# Remodelling a nanobody surface against a RelE/ParE-family toxin

A single glutamate stands out on this target: it is an acidic side chain on a helix otherwise lined with leucines, and it offers a binder a charge to pair with in the middle of a greasy surface. The target is a bacterial type II toxin-antitoxin system toxin of the RelE/ParE family, and the binder is a nanobody. Structures and verdicts alike are computed, not measured, so whether any design really binds is unknown.

Target sequence: MELTFSKDALKFLKKLPTKDVKRVQTKILYLLNSVEQSGLVPSGELDIKALEGEWQGFLRMRVGKIRIIFAINSELDELQIHGINFRGNAYKTLSVDHAVALKIRT

Starting nanobody: QVQLQESGGGTVQPGGSLKLSCSAAPEISEDLIGMGWFRQAPGQEREFVAGIFLRFGRTYYADSVKGRFTISRDNAMNAVYLQMNSVKAEDTAVYYCAASPILGTFRREENYDYWGQGTQVTVSS

Co-folded model of the target and the binder:
Amino acid sequence: MELTFSKDALKFLKKLPTKDVKRVQTKILYLLNSVEQSGLVPSGELDIKALEGEWQGFLRMRVGKIRIIFAINSELDELQIHGINFRGNAYKTLSVDHAVALKIRT
Amino acid sequence: QVQLQESGGGTVQPGGSLKLSCSAAPEISEDLIGMGWFRQAPGQEREFVAGIFLRFGRTYYADSVKGRFTISRDNAMNAVYLQMNSVKAEDTAVYYCAASPILGTFRREENYDYWGQGTQVTVSS
Repeated sequence: MELTFSKDALKFLKKLPTKDVKRVQTKILYLLNSVEQSGLVPSGELDIKALEGEWQGFLRMRVGKIRIIFAINSELDELQIHGINFRGNAYKTLSVDHAVALKIRT
Repeated sequence: QVQLQESGGGTVQPGGSLKLSCSAAPEISEDLIGMGWFRQAPGQEREFVAGIFLRFGRTYYADSVKGRFTISRDNAMNAVYLQMNSVKAEDTAVYYCAASPILGTFRREENYDYWGQGTQVTVSS
């Protein structure tokens, strides 16, 4: 399973303090390994919720004050990191976009 | 100041084997999360060959090298190796080591902050 990042997610990750970067990366790699090993999102071990409504098809993982928006694309065999933001900012950067939804469905 | 240093390049016969090495300077090695290899043949764009997550050992390969090349790391997490087996003429290129302190899409050049100067591999009959 390949790990991919949006440009905005990478930019945010590069701006985080070193301690926060290390915490986020550890959780993302744990998520990647868990999905690849078991085929399951480890929602009991990680603070993960499925998003609904305009964000349907996305999941959100919390790491302290940081929110990670991601999707699993089974057709491409990808774990896609779409956004990394502080609480509150994640909702402002994930406006409903039919073009984004179409990319996820294909 | 050299932050990544490749070695092991040279001439090899078709079907032969070669092992490349890349070491990270101590100034950067503790913070690295991934390392990889890219290559560039004359007149071509630089392309991804192989990558590894240093701490977790997960590896990725270009389709053109799967089953022939193996990326590995040393126990100290400050060096990587590219074992090249069953080499072909199309493997002739300058091989570049790359490293990143941050997760990213490791198949893409723009995700790597550190680059070696390259080592020539020539496959000739």

The glutamate is E36 of the target. Around it lie the target's helix residues L29, L32 and N33, and further along the helices are Q25, K22, L10, L13 and K14. A strand carrying E2, L3, T4 and F5 completes the site. In the starting model, the binder's R58, in CDR2, forms a salt bridge with E36, while F53 and F56 of the same loop pack on L29. In CDR3, L103 fills the hydrophobic centre, T105 reaches the strand, and R107 pairs with E2. Each trial below changes the best design so far, called the template.

## 1. Trial 1: R55E and G104S

Two mutations are made together. R55, in CDR2, has no steady contact with the target. G104, in CDR3, only brushes the target's L3, F5 and L10.

By the model, this variant is less likely to bind, and the template stays as it is. E55 still finds no steady partner, while S104 now packs on L10. The gain at L10 therefore does not rescue the pair. Reversing the charge at position 55 may be what costs it, but the two mutations are not separated here.

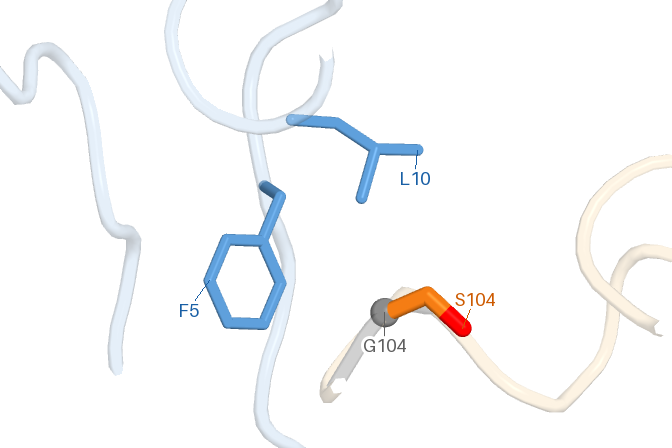
G104S in close-up, with the old side chain in gray, the new one in orange and target residues F5 and L10 in blue. Only one of the repeated predictions is pictured each time, with dashes for its possible hydrogen bonds; the text follows the consensus of the predictions, so the two can differ.

## 2. Trial 2: F53M, I102Q, G104Y and R107N

Four mutations go in at once. In the template, F53 packs on L29 of the target, I102 on L13 and K14, and R107 on E2, with which it also forms a salt bridge. G104 has only light contact with L3, F5 and L10.

Computed binding goes down sharply, and the template is kept. The model no longer places the new side chains with confidence, so there are no new contacts to read. One likely contributor is R107N, since neutral asparagine cannot form a salt bridge with E2. The other three changes could matter as much.

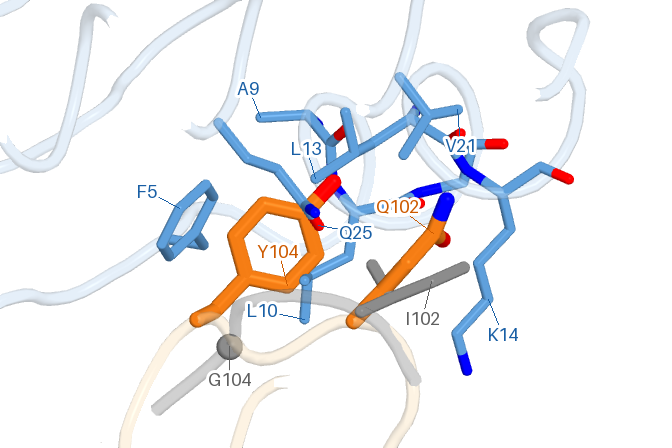
G104Y and I102Q laid onto the earlier design's pose, with target residues F5, A9, L10, K11, L13, K14, V21 and Q25.

## 3. Trial 3: F53L and G104S

The serine at position 104 appears here with a different partner, F53L. F53 packs on the target's L29, and G104 lightly touches L3, F5 and L10.

This variant is more likely to bind, by the model, and becomes the new template. L53 makes only light contact with L29 and L32, less than the phenylalanine did, while S104 packs on L10. Leucine is smaller than phenylalanine and still hydrophobic, so it plausibly remains compatible with these leucines. The credit belongs to the pair, as neither mutation is tested alone.

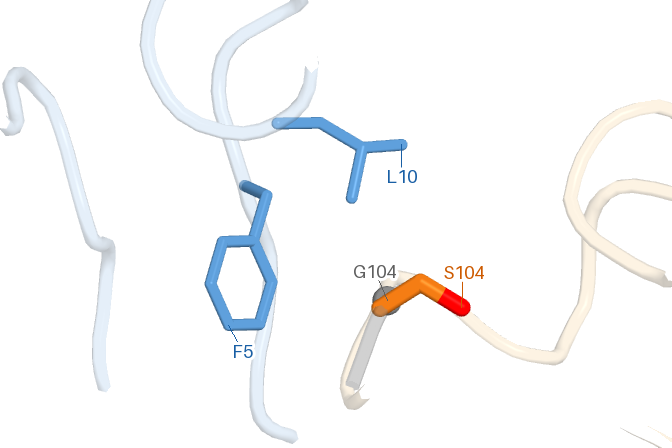
G104S in close-up, with target residues F5 and L10.

## 4. Trial 4: N111I

This single mutation sits late in CDR3, where the template's N111 just reaches L10 of the target.

Computed binding falls a long way, and the template does not change. I111 touches L10 as lightly as N111 did, but the neighbouring S104 loses its packing on that same leucine. Swapping a polar side chain for a hydrophobic one thus buys no better contact here. The lost serine packing may be part of the cost, though it seems small for so large a drop.

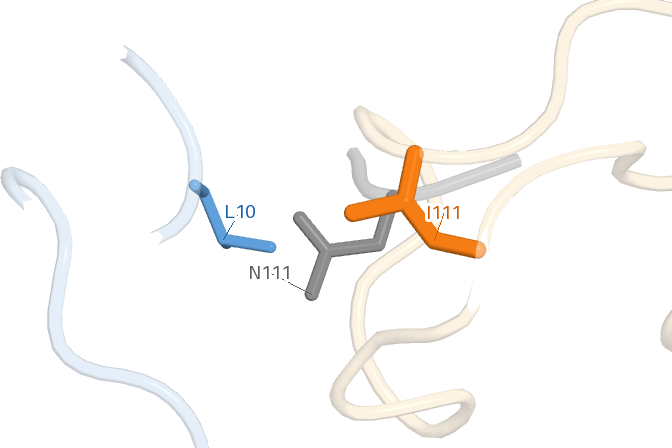
N111I in close-up, with target residue L10.

## 5. Trial 5: T105R

T105 is in the part of CDR3 that meets the target's strand. It packs on T4, and its side chain hydrogen-bonds to the backbone of F5.

With arginine there, the design is far less likely to bind, by the model, and the template stands. R105 has no reliably predicted position. Arginine is much larger than threonine and carries a charge, so it probably cannot take over the small side chain's place against the strand.

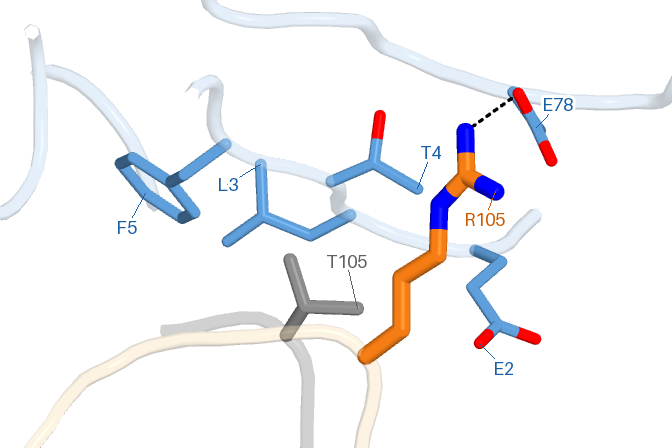
T105R in close-up, with target residues E2, L3, T4, F5 and E78.

## 6. Trial 6: I33A

I33, in CDR1, lies at the edge of the interface and makes only slight contact with the target's Q25.

Computed binding goes up, and the alanine variant becomes the template. A33 has the same slight contact with Q25, so the contacts do not explain the gain. What can be said is that a large hydrophobic side chain appears unnecessary at this position.

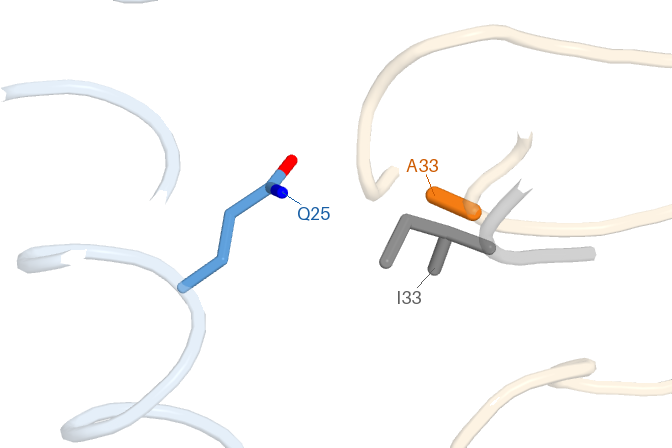
I33A in close-up, with target residue Q25.

## 7. Trial 7: T105R on the new template

The arginine mutation is now tested with A33 in place. T105 has the same role as before, packing on T4 and hydrogen-bonding through its side chain to the backbone of F5.

The predicted loss is large once more, and the template is retained. R105 again lacks a dependable pose. The change at position 33 has not made room for it, which fits the idea that size and charge are the difficulty.

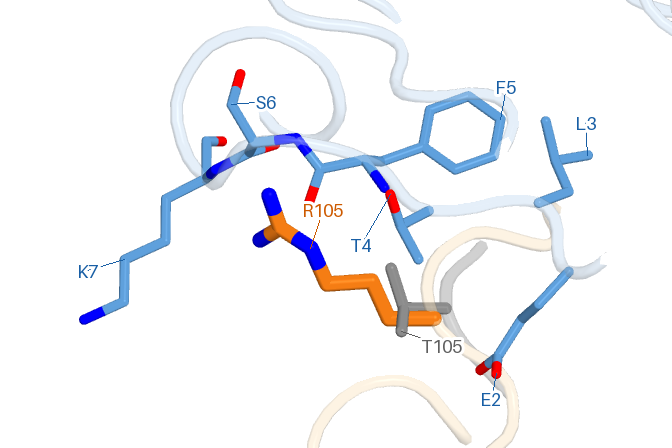
T105R laid onto the earlier design's pose, with target residues E2, L3, T4, F5, S6 and K7.

## 8. Trial 8: D31S, R55A, S104G and T105R

Four mutations are combined. D31, in CDR1, lightly touches K22 of the target, and R55 has no steady contact. S104 grazes L3, F5 and L10, and T105 holds its place against T4 and F5.

By the model, the combination is far less likely to bind, and the template carries on unchanged. None of the four new side chains is placed with confidence. T105R alone already brings a large predicted loss on this template, so it could account for the result. Nothing can be concluded about the other three.

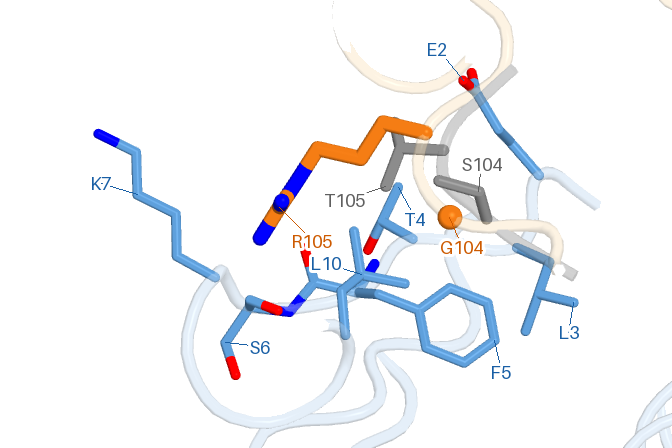
T105R and S104G laid onto the earlier design's pose, with target residues E2, L3, T4, F5, S6, K7 and L10.

## 9. Trial 9: D31Y

Here D31 is changed by itself. In the template this acidic CDR1 residue lies close to the target's basic K22, though the contact is light.

Computed binding drops steeply, and the template remains in force. Y31 has no trustworthy position in the model. Tyrosine is bulky and has no negative charge to offer K22, so the loss of a favourable charge pairing is a reasonable inference.

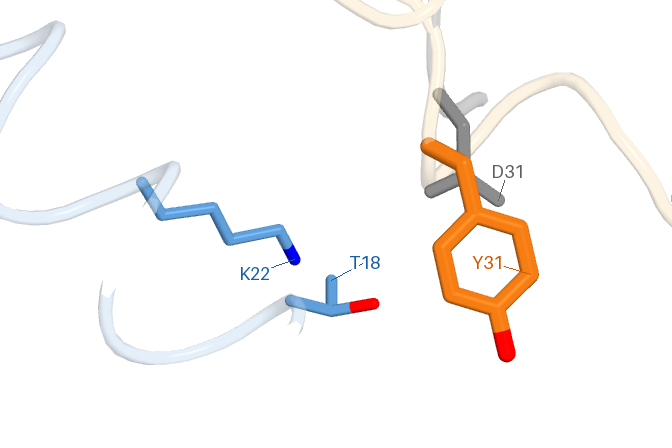
D31Y in close-up, with target residues T18 and K22.

## 10. Trial 10: N111L

Position 111 is revisited with leucine. N111 still makes only marginal contact with the target's L10.

The variant is much less likely to bind, by the model, so the template is not replaced. L111 cannot be placed confidently. Leucine and isoleucine are both hydrophobic, and both fail in the predictions, which suggests that the polar asparagine is worth keeping even though its contact with the target is slight.

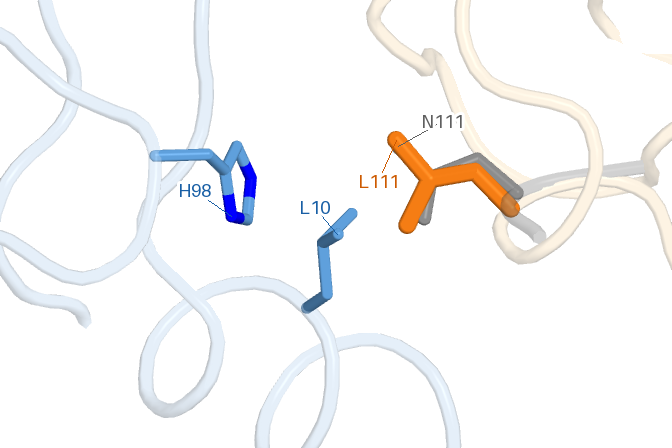
N111L in close-up, with target residues L10 and H98.

## 11. Trial 11: L103Y

L103 is the central hydrophobic residue of CDR3. It packs on the target's L3, F5, Q25, I28 and L29, and its backbone hydrogen-bonds to Q25.

Changing it to tyrosine brings a large fall in computed binding, and the template holds. The model gives no clear pose for Y103. Tyrosine is larger than leucine and adds a polar hydroxyl, a likely mismatch for surroundings that are mostly hydrophobic.

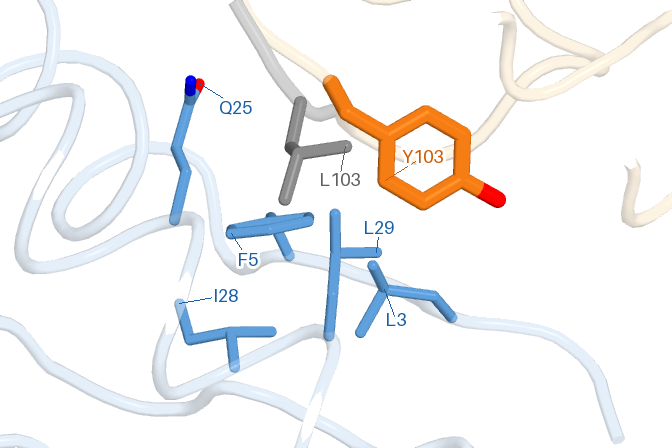
L103Y laid onto the earlier design's pose, with target residues L3, F5, Q25, I28 and L29.

## 12. Trial 12: E30A, R55E, F56I and R58K

One mutation is in CDR1 and three are in CDR2. E30 and R55 have no steady contacts. F56 packs on the target's L29 and N33. R58 packs on M1, hydrogen-bonds through its side chain to the M1 backbone, and forms the salt bridge with E36.

This set is more likely to bind, by the model, and becomes the template. A30 lightly touches K22, E55 packs on L29, and I56 keeps L29 but not N33. K58 keeps the salt bridge and the packing on M1, adds packing on E36, and gives up the hydrogen bond. Elsewhere, L103 no longer packs on L3. Lysine, like arginine, is positively charged, which explains why the E36 pairing can survive. The gain itself belongs to the group.

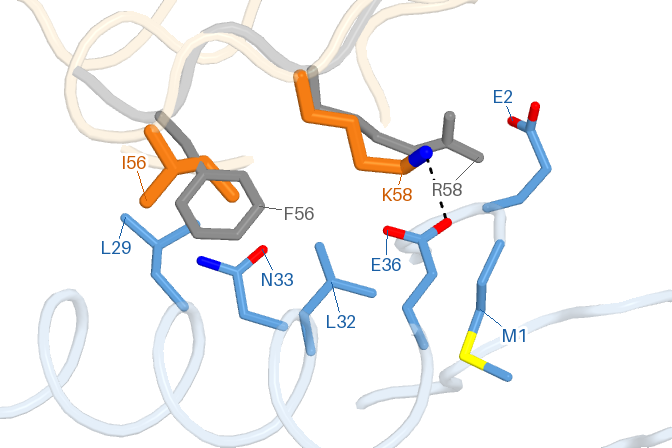
R58K and F56I in close-up, with target residues M1, E2, L29, L32, N33 and E36.

## 13. Trial 13: L103F and T105S

Two CDR3 anchors change together. L103 packs on F5, Q25, I28 and L29 and keeps its backbone hydrogen bond to Q25. T105 packs on T4 and bonds to the backbone of F5.

Computed binding goes down by a wide margin, and the template survives. F103 retains all those contacts and regains L3. S105 keeps the hydrogen bond to F5 but loses the packing on T4, and Y60 in CDR2 loses its hydrogen bond to the M1 backbone. Serine is smaller than threonine, which may explain the lost packing, but the two mutations cannot be judged separately.

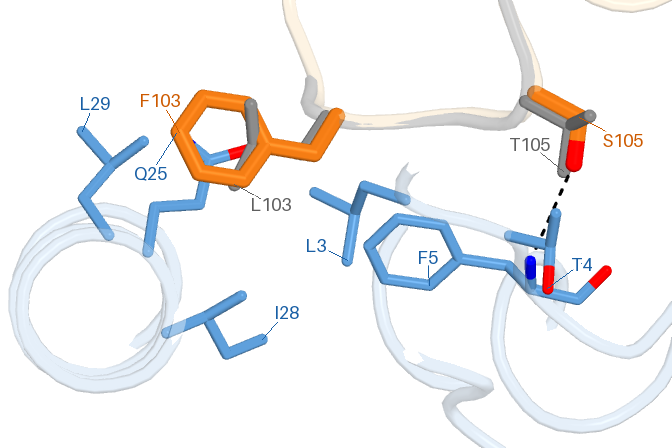
L103F and T105S in close-up, with target residues L3, T4, F5, Q25, I28 and L29.

## 14. Trial 14: D31Y, L53W, L103M and N111V

The four mutations span all three loops. D31 now forms a full salt bridge with K22. L53 lightly touches L3, L29 and L32, L103 holds the hydrophobic centre, and N111 brushes L10.

By the model, binding becomes far less likely, and the template is unchanged. Y31 has no steady contact, so the salt bridge is gone. W53 packs on L29 and V111 on L10, while M103 gains L3 but loses F5. T105 shifts its hydrogen bond to the L3 backbone and packs on E2, and P101 gains a backbone hydrogen bond to Q25. Against that, E55 loses L29, K58 loses its packing on E36, and Y60 loses its bond to M1. The missing charge pair at K22 is a plausible part of the cost, in line with D31Y alone.

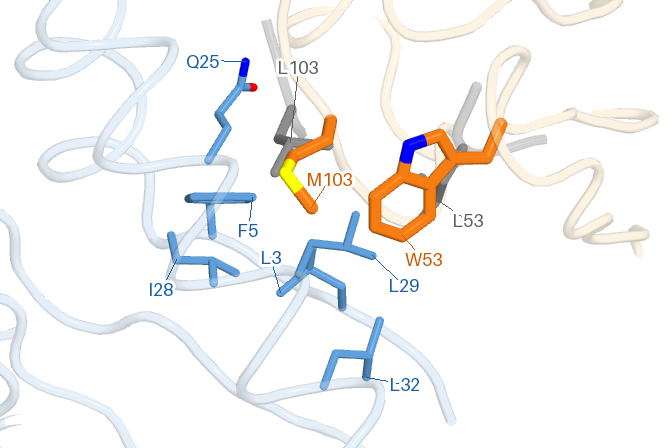
L103M and L53W in close-up, with target residues L3, F5, Q25, I28, L29 and L32.

## 15. Trial 15: F106I

F106 is in CDR3 but has no steady contact with the target.

Computed binding goes up, and this variant becomes the template. I106 does not touch the target either. The visible change is in CDR2, where E55 gains a hydrogen bond to T26. That may contribute, but the contacts do not show how position 106 would bring it about.

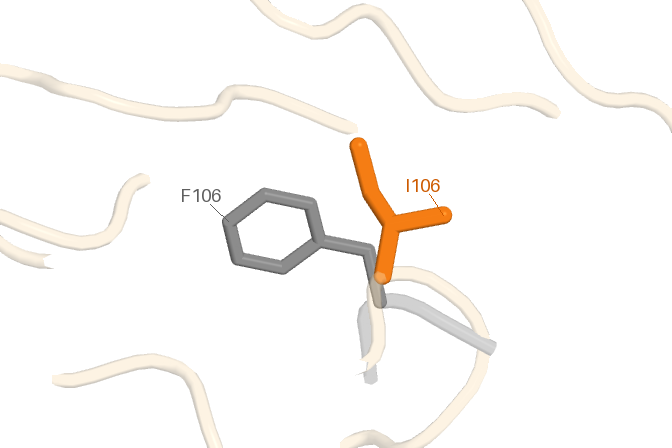
F106I in close-up, with no target residue near enough to be drawn.

## 16. Trial 16: E55L

E55 now hydrogen-bonds to T26 of the target and packs on both T26 and L29.

With leucine, the design is less likely to bind, by the model, and the template stays. L55 still packs on L29 but loses T26 altogether. A leucine side chain cannot form hydrogen bonds, so the lost polar contact is the probable reason.

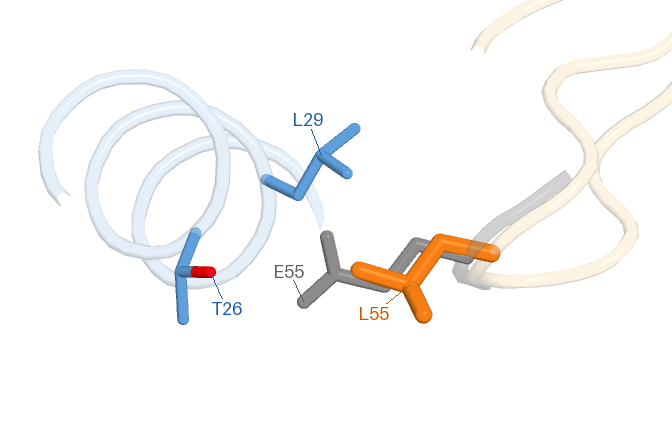
E55L in close-up, with target residues T26 and L29.

## 17. Trial 17: L53Y

L53, in CDR2, makes light contact with the target's L3, L29 and L32.

The prediction is essentially level, and the template is not replaced. Y53 packs more firmly on L3 and L29 but no longer reaches L32. The aromatic ring is evidently tolerated here, yet its fuller packing brings no predicted advantage.

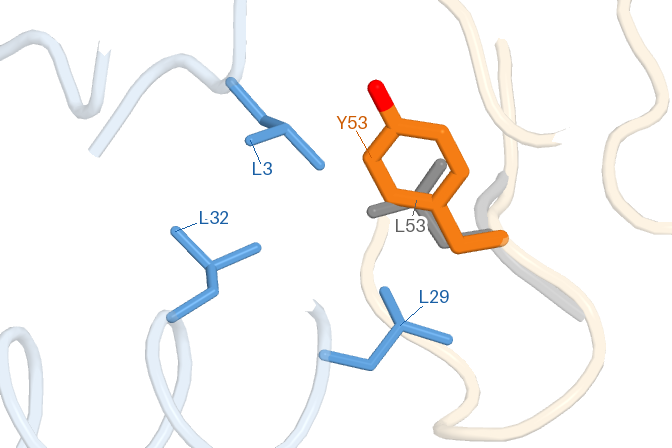
L53Y in close-up, with target residues L3, L29 and L32.

## 18. Trial 18: S104V

S104, in CDR3, packs on the target's L10.

Computed binding barely moves, so the template is kept. V104 packs on L10 as well. Elsewhere, R108 gains a hydrogen bond to the F5 backbone and D113 a salt bridge with K14. Small side chains, polar or not, seem to suit position 104, and the added contacts do not translate into a better prediction.

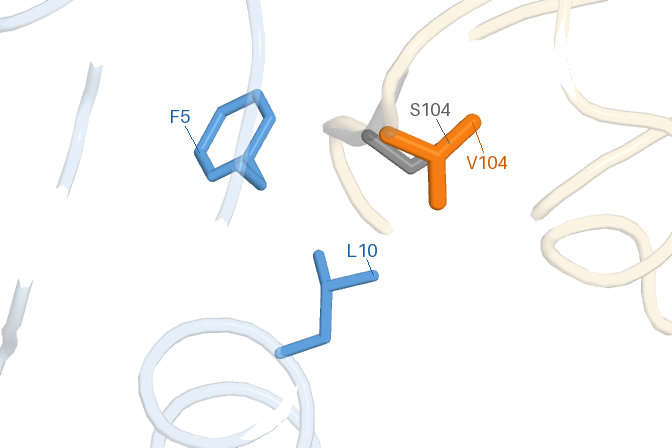
S104V in close-up, with target residues F5 and L10.

## The final design

The best design is the template set by F106I in trial 15. It differs from the start by E30A, I33A, F53L, R55E, F56I, R58K, G104S and F106I, and by the model it is far more likely to bind than the starting nanobody.

Final nanobody: QVQLQESGGGTVQPGGSLKLSCSAAPEISADLAGMGWFRQAPGQEREFVAGILLEIGKTYYADSVKGRFTISRDNAMNAVYLQMNSVKAEDTAVYYCAASPILSTIRREENYDYWGQGTQVTVSS

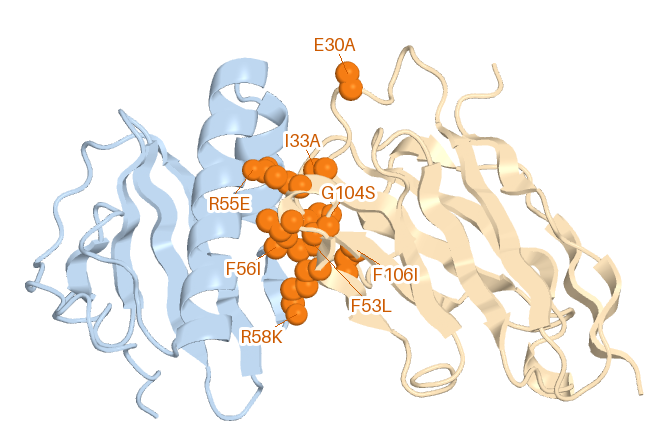
The whole final complex, with the target in pale blue, the binder in pale orange and the side chains that differ from the start as orange spheres.

## What this target wants from a binder

The predictions favor matching charge at the rim of the site. A negative side chain at binder position 31 suits the target's K22, and tyrosine there is predicted to be costly. A positive one at 58 suits E36, with lysine able to keep the salt bridge. R107 pairs with E2 throughout, though its replacement is tried only within a group.

At the centre, they favor leucine at 103, against F5, Q25, I28 and L29. Tyrosine alone fares much worse, while phenylalanine and methionine appear only in losing combinations. At 105, threonine fits the strand by T4 and F5, and arginine is best avoided. Serine there remains unresolved.

Around L29, position 56 accepts isoleucine and position 53 accepts leucine or tyrosine. Glutamate at 55 is favored over leucine once it can reach T26, though R55E also appears in a losing pair, so its value seems to depend on the surrounding design. Near L10, a small residue such as serine or valine works at 104, while 111 is better left as asparagine than made hydrophobic.

Two gains, I33A and F106I, come where the side chain scarcely touches the target or does not touch it at all, and several losing variants gain contacts. Counting contacts is therefore a poor guide by itself: the predictions favor keeping the central leucine, the threonine and the charge pairs intact, and making modest changes around them.